The target is the ribonuclease P protein component from Microbacteriaceae.

Target sequence: MLAKANRLVRADDYRRLVRRGHRVATPHAVVYIAHSDDLRSPRFGFIVAKTVGIAADRNLVRRRLKALSFMAMSGVPAGTEIVIRALPGSAQAGWDILRSEIWDVLSGGVTRK

Starting antibody Fv, with VH and VL each numbered sequentially: VH: QVQLVQSGAEVKKPGSSVKVSCKASGYTFTDYSMHWVRQAPGQGLEWIGYIYPDDGETEYNQKFKDKATITADESTNTAYMELSSLRSEDTAVYYCARLTKTGGYWGQGTLVTVSS VL: DIQMTQSPSTLSASVGDRVTITCSASSSVSLLHWYQQKPGKAPKLLIYTATNLASGVPARFSGSGSGTEFTLTISSLQPDDFATYYCHQLDNTPFTFGQGTKVEVK

The two are predicted to dock like this:
């Protein structure tokens, strides 16, 4: 489970990541990545809007993205900040597709910058 | 210029506790995590944990999770580390450090000696 | 945890020698610093992010490597350089150090 210390919670942080972060799009998600000079542990934020589906769909996608972020965290260096925005279709894509998309982004060179 | 000034040396008995302070100046205290590192006599360096003073977030090396408590006081720009249930193997120099991707600024170290 | 292993543990050298210290990581790291420490003193940053010379550090110090293998080089050892050197990874907590390399007078 993704710990509270690894969560982006402030609206200003979400806005900064969406506006200024490096953007990587996949079929079912957009990932925003920024790097700070400070070395606190990686932090993740999640945007799952009503365009994803009904509340049950949004809750499912949110849980999956949190789990994937937790699994990938050891490969993401300190000082990295990440926001994952779910896209329409993400609730129907299934676990394996979402996992491969998110894993490819989080394990790539963009997080190692 | 960044400066970290630590409290003075301590001599303690086993079973007691100690609180080491680290006063920061020359930068915005709340913008950076403050780290603690120990060095036992004749030994290498071990990372203990950090605090991010803005929100009080801490992370600990699992080895020290039940030994060390890291806190910060924004009003005085001071970080603290408390060591509990002291044992002779806790004898070491304890450093505070502001560690970043492009820098590392260290306090002068605080010797904590635990002896009966 | 990422283990950092330095080689050698102790190195005897003379003034003027080229000194090479290596550091191996158990998994790939991108954020690696090199420190110099003299007895009774705090560590002093020499190299940040594997290759970048820290402010005020003499140009005879250089860092190289990436991934899991890193090297600190002193091109011509000076009397002030007899000290212990540590590598330090800052990719993932716990932020582990190498065990140190003591450079001493031959």
């Amino acid at each position: 489970m993704l710990a509270k210390a690894n969560r982006l919670v402030r609206a200003d942080d979400y806005r900064r990541l969406v506006r200024r972060g490096h953007r990587v799009a996949t079929p079912h998600a957009v990932v925003y990545i920024a790097h700070s000079d400070d070395l606190r542990s990686p932090r993740f934020g999640f945007i799952v809007a009503k365009t994803v589906g009904i509340a049950a769909d949004r809750n499912l996608v949110r849980r999956r993205l949190k789990a994937l972020s937790f699994m990938a965290m050891s490969g993401v260096p300190a000082g990295t900040e990440i926001v994952i925005r779910a896209l329409p279709g993400s609730a129907q894509a299934g676990w394996d597709i979402l996992r491969s998309e998110i894993w490819d982004v989080l394990s790539g060179g963009v997080t190692r910058k | 210029q960044v400066q970290l000034v630590q409290s003075g040396a301590e001599v303690k008995k086993p079973g007691s506790s100690v609180k080491v302070s680290c006063k920061a100046s020359g930068y915005t205290f709340t913008d950076y995590s403050m780290h603690w590192v120990r060095q036992a006599p004749g030994q290498g360096l071990e990372w203990i944990g950090y605090i991010y003073p803005d929100d009080g977030e801490t992370e600990y090396n699992q080895k020290f999770k039940d030994k060390a408590t890291i806190t910060a006081d924004e009003s005085t720009n001071t970080a603290y580390m408390e060591l509990s249930s002291l044992r002779s193997e806790d004898t070491a120099v304890y450093y505070c450090a502001r560690l970043t991707k492009t820098g590392g600024y260290w306090g002068q170290g605080t010797l904590v000696t635990v002896s009966s | 945890d990422i283990q950092m292993t330095q080689s050698p543990s102790t190195l005897s050298a003379s003034v003027g020698d080229r000194v090479t210290i290596t550091c191996s990581a158990s998994s790939s790291v991108s954020l690696l610093h090199w420190y110099q420490q003299k007895p009774g003193k705090a560590p002093k940053l020499l190299i940040y992010t594997a290759t970048n010379l820290a402010s005020g550090v003499p140009a005879r110090f250089s860092g190289s490597g990436s991934g899991t293998e890193f090297t600190l080089t002193i091109s011509s050892l000076q009397p002030d350089d007899f000290a212990t050197y540590y590598c330090h990874q800052l990719d993932n907590t716990p932020f582990t150090f190498g065990q140190g390399t003591k450079v001493e007078v031959k």

Every structure and outcome here is a computed view of the interface, and none is a lab measurement.

The first mutant is VL T93->L, in CDR-L3, where threonine has no consistent contact with the target. This variant is predicted to keep the affinity of the starting design. Leucine reaches target S41, but resting against a small polar residue seems to add little. The starting sequence remains the working design.

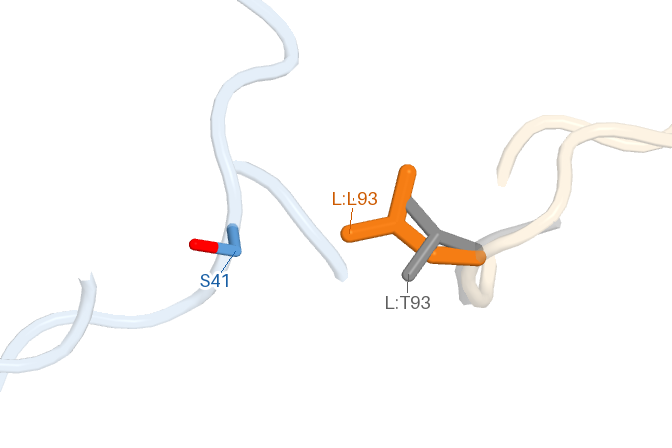
VL T93->L beside target S41, with the old side chain gray, the new one orange and target residues blue. Here and below, any dashes link polar atoms that lie close in one sampled model; the text follows the consensus of the predictions, so the two can differ.

VL D91->T changes a CDR-L3 aspartate that lies against target P77, shares a backbone hydrogen bond with A78 and forms a salt bridge with R112. Here the call is that predicted binding is up. Threonine keeps the P77 and A78 contacts and gives up the salt bridge, while VH E57 loses its bridge to target R40. A neutral, partly nonpolar side chain may simply suit the proline and alanine better. VL T91 joins the working design.

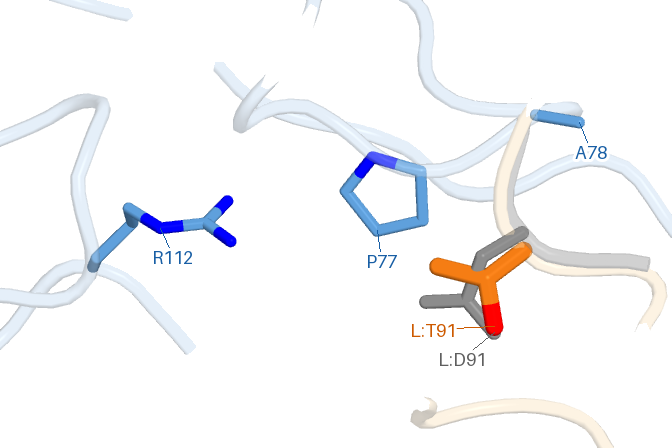
VL D91->T with target P77, A78 and R112.

Next, VH E57->D comes with VL F95->I. The CDR-H2 glutamate grazes target K4, A5 and R40, and the CDR-L3 phenylalanine rests on target L39 and A78. The pair is a large predicted loss for binding. No reliable binding arrangement emerges, so there are no new contacts to inspect. Removing the ring from a hydrophobic patch is a plausible cause, though this mutant cannot separate the edits.

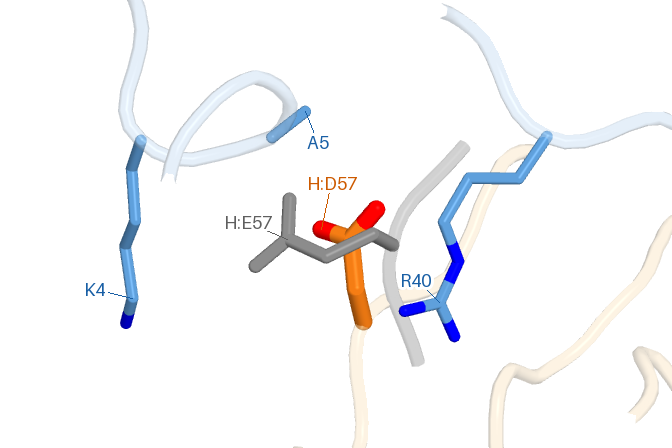
VH E57->D with target K4, A5 and R40.

VH Y52->Q and VH D54->W both sit in CDR-H2, where tyrosine leans on target R40 and aspartate pairs with target R10. For predicted binding, the direction is downward. Both new side chains lie against R40, and VH H35 and L99 gain hydrogen bonds to the backbone of target L39. However, VH D55 loses its salt bridge to R40, and VH T100 its hydrogen bond to target D37. Together, the edits may disturb the polar contacts around them.

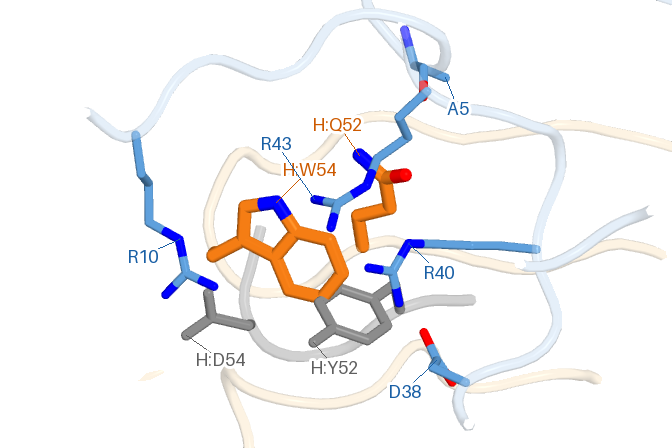
VH Y52->Q and D54->W with target A5, R10, D38, R40 and R43.

VH S33->K replaces a CDR-H1 serine that hydrogen-bonds to target D38 through both backbone and side chain. The variant is expected to lose much of its affinity, and it cannot be placed on the target with confidence. Lysine beside aspartate sounds attractive, but this close approach probably has room only for a short side chain.

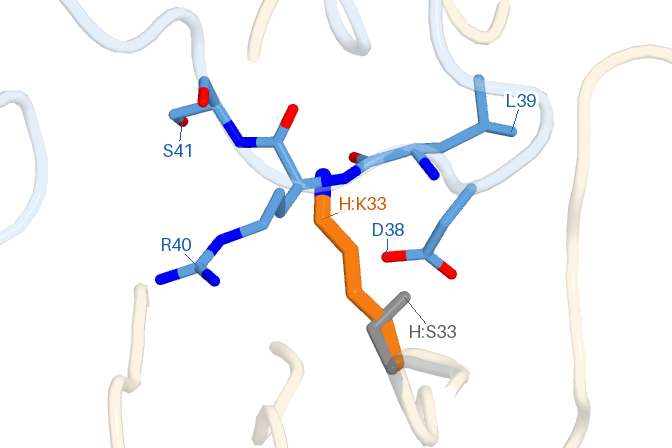
VH S33->K overlaid on the earlier design's pose, with target D38, L39, R40 and S41.

VH Y50->E is combined with VH K101->L. The CDR-H2 tyrosine contacts target R40 and hydrogen-bonds to the S41 backbone. The CDR-H3 lysine lies along target S36, D37 and L39, bonding to the S36 backbone through its side chain and to D37 through its main chain. The call for this pair is that modelled binding is sharply down. With no dependable complex, the blame cannot be divided, but each edit removes a side chain that supplied both packing and hydrogen bonding.

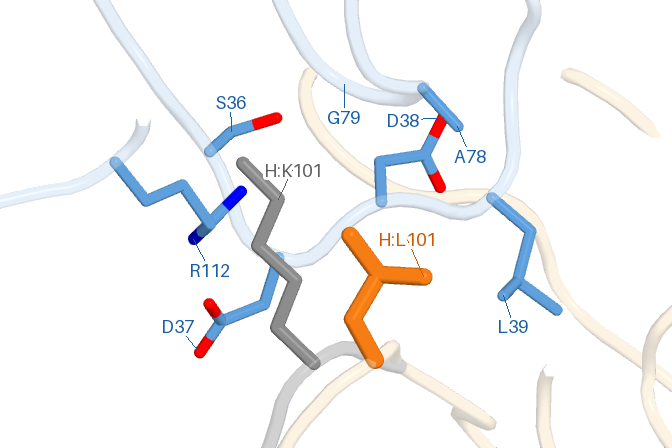
VH K101->L with target S36 to L39, A78, G79 and R112.

VH T100->S arrives with the reversion VL T91->D. The VH threonine, in CDR-H3, touches and hydrogen-bonds to target D37, while the VL threonine holds target P77 and A78. This combination is a large loss for computed binding. Serine keeps the D37 contacts, but VL D91 disengages, the antibody shifts, and VH Y50 lets go of target R40 and S41. Undoing the earlier gain probably contributes, although the serine's share is unresolved.

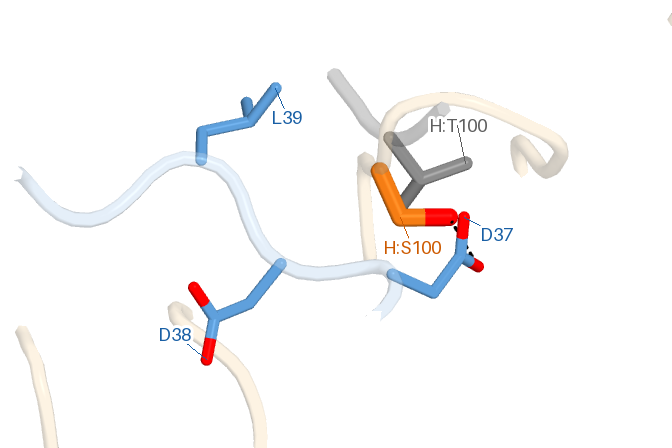
VH T100->S with target D37, D38 and L39.

VL F95->T, on its own, swaps out the ring that sits against target L39 and A78. In summary, predicted binding heads steeply downward, and no convincing pose is found. Threonine is probably too small and polar to cover that patch. The earlier mutant containing isoleucine here is also consistent with a need for the ring.

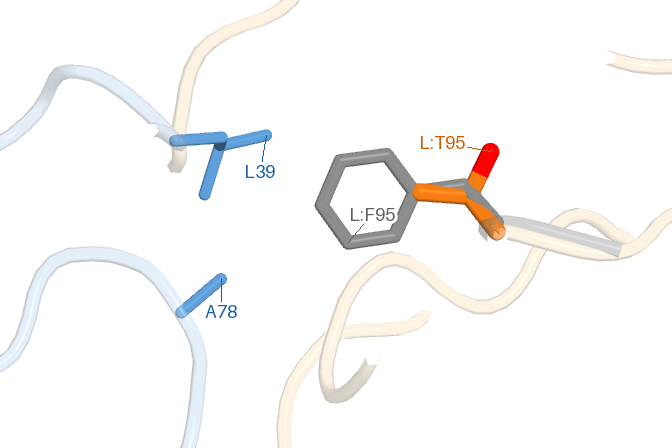
VL F95->T overlaid on the earlier design's pose, with target L39 and A78.

VH K101->M changes only the lysine that runs along target S36, D37 and L39. This variant is predicted to lose a great deal of affinity, and its position on the target becomes uncertain. Methionine has similar reach but no amino group, which suggests that the charged, hydrogen-bonding tip matters.

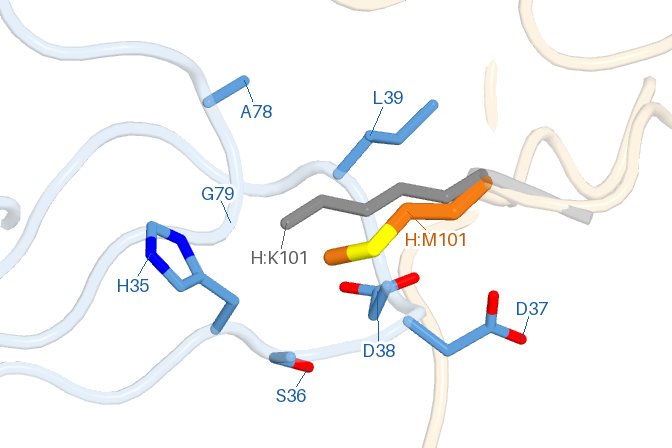
VH K101->M overlaid on the earlier design's pose, with target H35 to L39, A78 and G79.

VL T51->S trims a CDR-L2 residue with no lasting target contact. The call here is that predicted binding is flat. Serine does not engage the target either, so the missing methyl group apparently matters little. The working design keeps threonine.

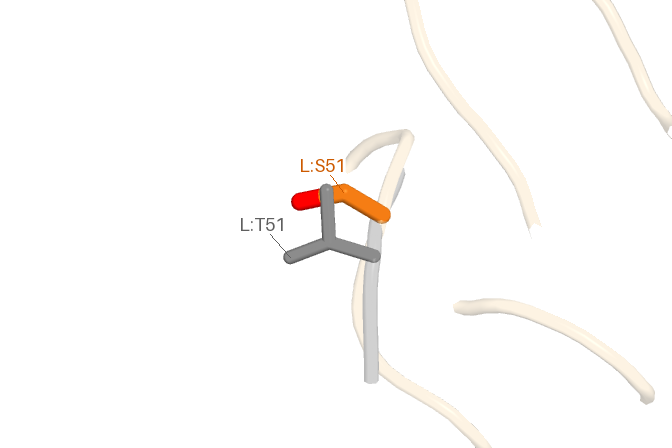
VL T51->S, with no target residue near enough to draw.

VL N92->D alters a CDR-L3 asparagine that hydrogen-bonds to the backbone of target V76. The edit is a predicted loss for binding. Aspartate makes no stable contact and the antibody moves: VH D54 and E57 gain salt bridges to target R40, but VH Y50 loses R40 and S41, and the VH S33 side chain loses target D38. The likely reason is that asparagine can donate a hydrogen bond to a backbone carbonyl, which aspartate cannot.

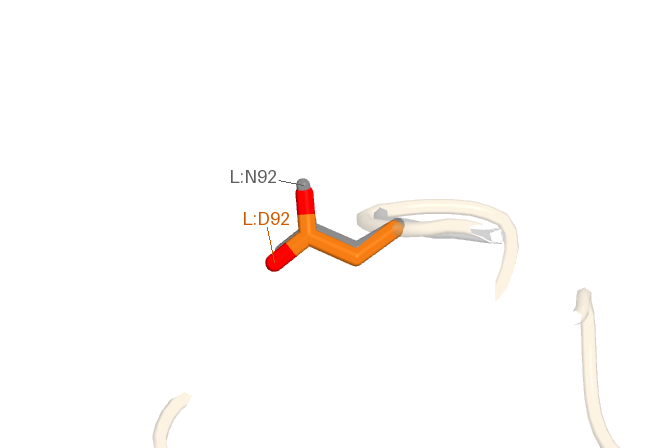
VL N92->D with the old binder overlaid on the new pose and no target residue near enough to draw.

VH K101->Y puts a ring in place of the lysine that contacts target S36, D37 and L39. The direction for expected binding is downward. Tyrosine retains contact with D37 and L39, reaches target A78 and R112, and hydrogen-bonds to the A78 backbone. Meanwhile the S36 bond disappears, and VL T91 and N92 lose their hold on target V76 to A78. Its polar tip may explain why it fares less badly than methionine, but it seems to compete with CDR-L3.

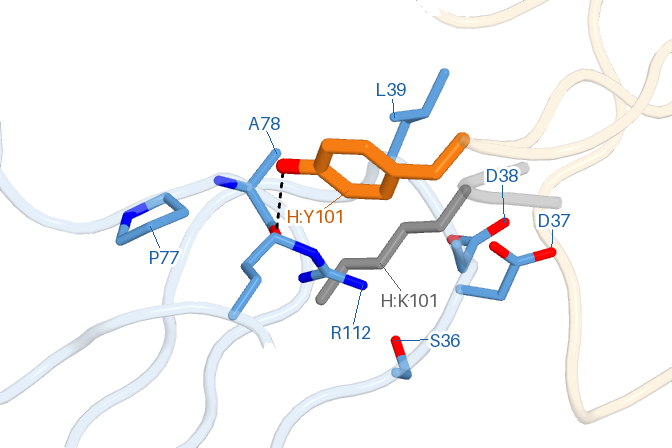
VH K101->Y with target S36 to L39, P77, A78 and R112.

VH Y52->H exchanges the CDR-H2 ring that leans on target R40. The variant is predicted to gain affinity. Histidine stays against R40 and adds a hydrogen bond to target D38, while VH S33 and H35 gain bonds to the backbone of target L39. VH T100 loses its bond to target D37, and VL F95 its contact with L39. A smaller polar ring may let this target loop settle closer to VH. The working design takes VH H52.

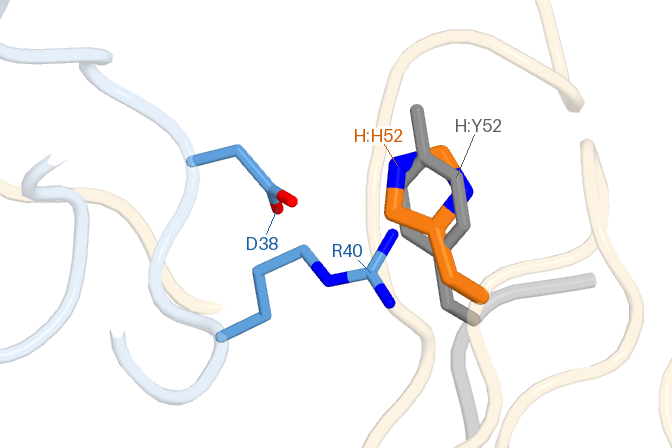
VH Y52->H with target D38 and R40.

VL T93->L returns on this background, where threonine just brushes target S41. The call is that computed binding is flat. Leucine again settles against S41 and VL F95 regains target L39, but the VH S33 and H35 bonds to the L39 backbone go. These changes may cancel out, and the edit is not kept.

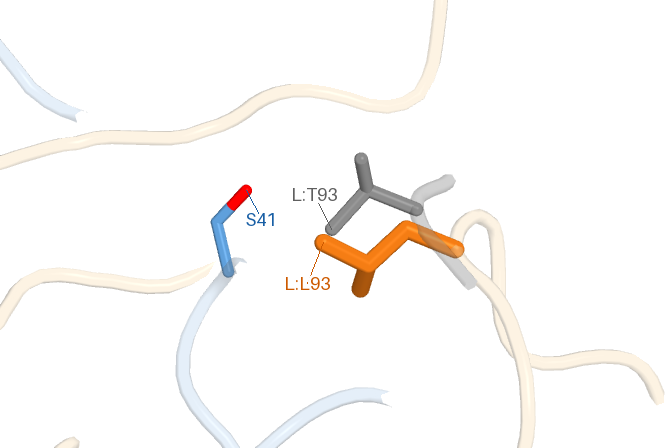
VL T93->L with target S41.

VH H52->W replaces the histidine that bonds to target D38 and rests on R40. This is a large loss for predicted binding, with no trustworthy pose. Histidine, tyrosine and tryptophan fare progressively worse as the ring grows, suggesting that space here is limited.

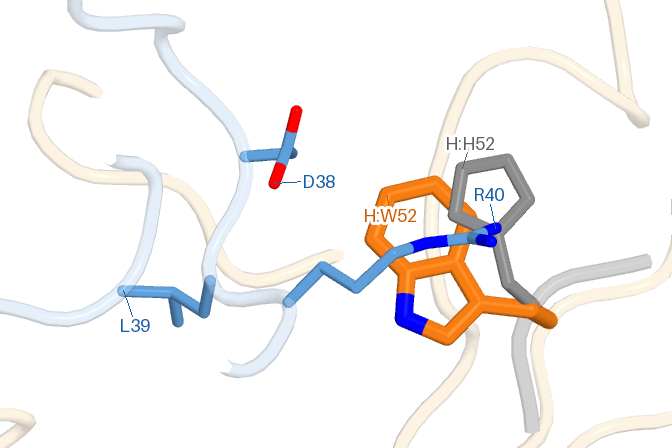
VH H52->W with target D38, L39 and R40.

VH D54->G and VH E57->T remove two CDR-H2 acids. The aspartate forms a salt bridge with target R10, while the glutamate now bridges to target K4 and lies against K4 and A5. For the pair, predicted binding points upward. Glycine has no regular contact and threonine keeps only A5. VH T100 recovers its bond to target D37, while VH H52 loses its bond to target D38, and VH S33 its bond to target L39. The contacts do not readily explain the gain, and neither edit can be credited alone. Both enter the working design.

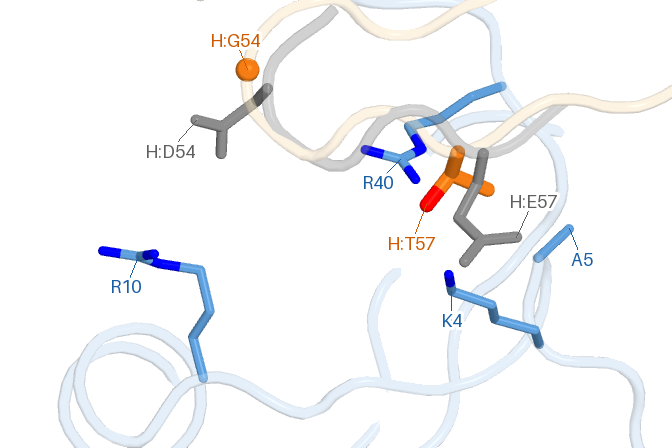
VH D54->G and E57->T with target K4, A5, R10 and R40.

VH L99->F changes a CDR-H3 residue that meets target L39 through a backbone-to-backbone hydrogen bond. The variant is expected to keep the affinity of the working design. Phenylalanine preserves that bond and adds packing against L39, perhaps offset by the loss of the VH T100 bond to target D37. Leucine stays.

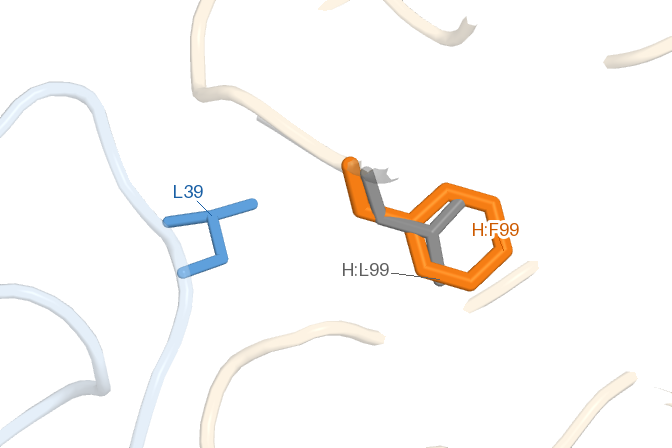
VH L99->F with target L39.

VL H33->Q edits a CDR-L1 histidine with no persistent target contact. Here the call is that predicted binding is down. Glutamine only skims target L39, and although VL L31 gains contact with target P77, VH T100 and T102 lose side-chain hydrogen bonds to target D37. The histidine may support CDR-H3 from behind, and it is retained.

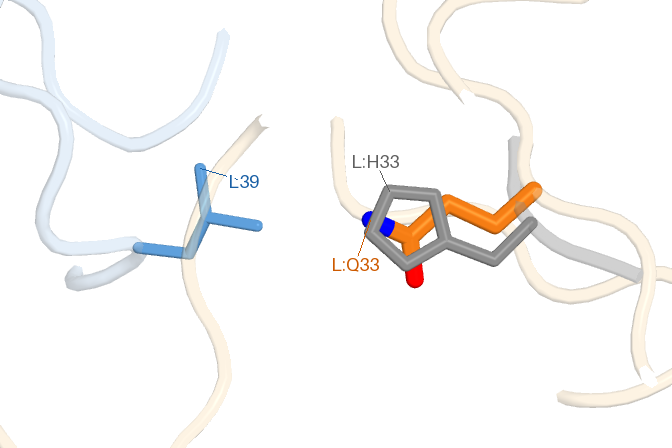
VL H33->Q with target L39.

The best design overall carries VL D91->T with VH Y52->H, D54->G and E57->T. It is predicted to bind far better than the start, and its interface is modelled with confidence.

Final sequence: VH: QVQLVQSGAEVKKPGSSVKVSCKASGYTFTDYSMHWVRQAPGQGLEWIGYIHPGDGTTEYNQKFKDKATITADESTNTAYMELSSLRSEDTAVYYCARLTKTGGYWGQGTLVTVSS VL: DIQMTQSPSTLSASVGDRVTITCSASSSVSLLHWYQQKPGKAPKLLIYTATNLASGVPARFSGSGSGTEFTLTISSLQPDDFATYYCHQLTNTPFTFGQGTKVEVK

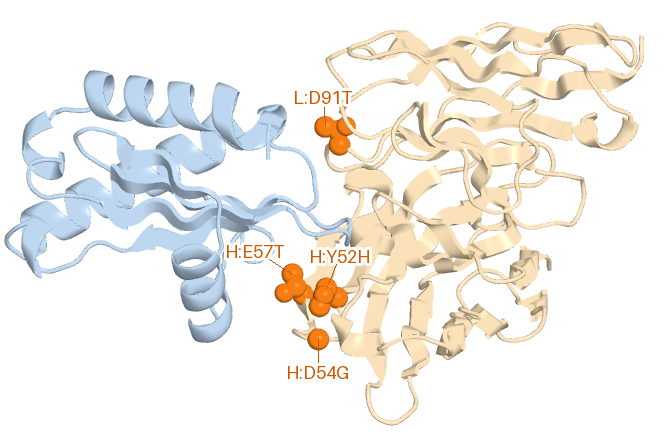
The final complex, with the target pale blue, the binder pale orange and side chains that differ from the start as orange spheres.

The predictions favor a binder that grips the target loop from S36 to S41 with closely fitted hydrogen bonds. That means a small hydroxyl residue at VH 33 for target D38, threonines at VH 100 and 102 for target D37, and lysine at VH 101 to reach the target S36 backbone. Around target R40, the favored set is VH Y50, a compact histidine at VH 52 and the acid VH D55. On the neighboring target loop, V76 to A78, the predictions prefer neutral threonine at VL 91, a hydrogen-bond donor at VL 92 and an aromatic ring at VL 95.

They argue against long or bulky side chains at VH 33 and 52, replacing the lysine at VH 101, acids at VL 91 or 92, and shrinking VL F95. VL H33 is worth keeping even without a direct contact. Salt bridges to target K4, R10 and R112 appear dispensable, so preserving the fit to the two loops should come before adding charge pairs at the rim.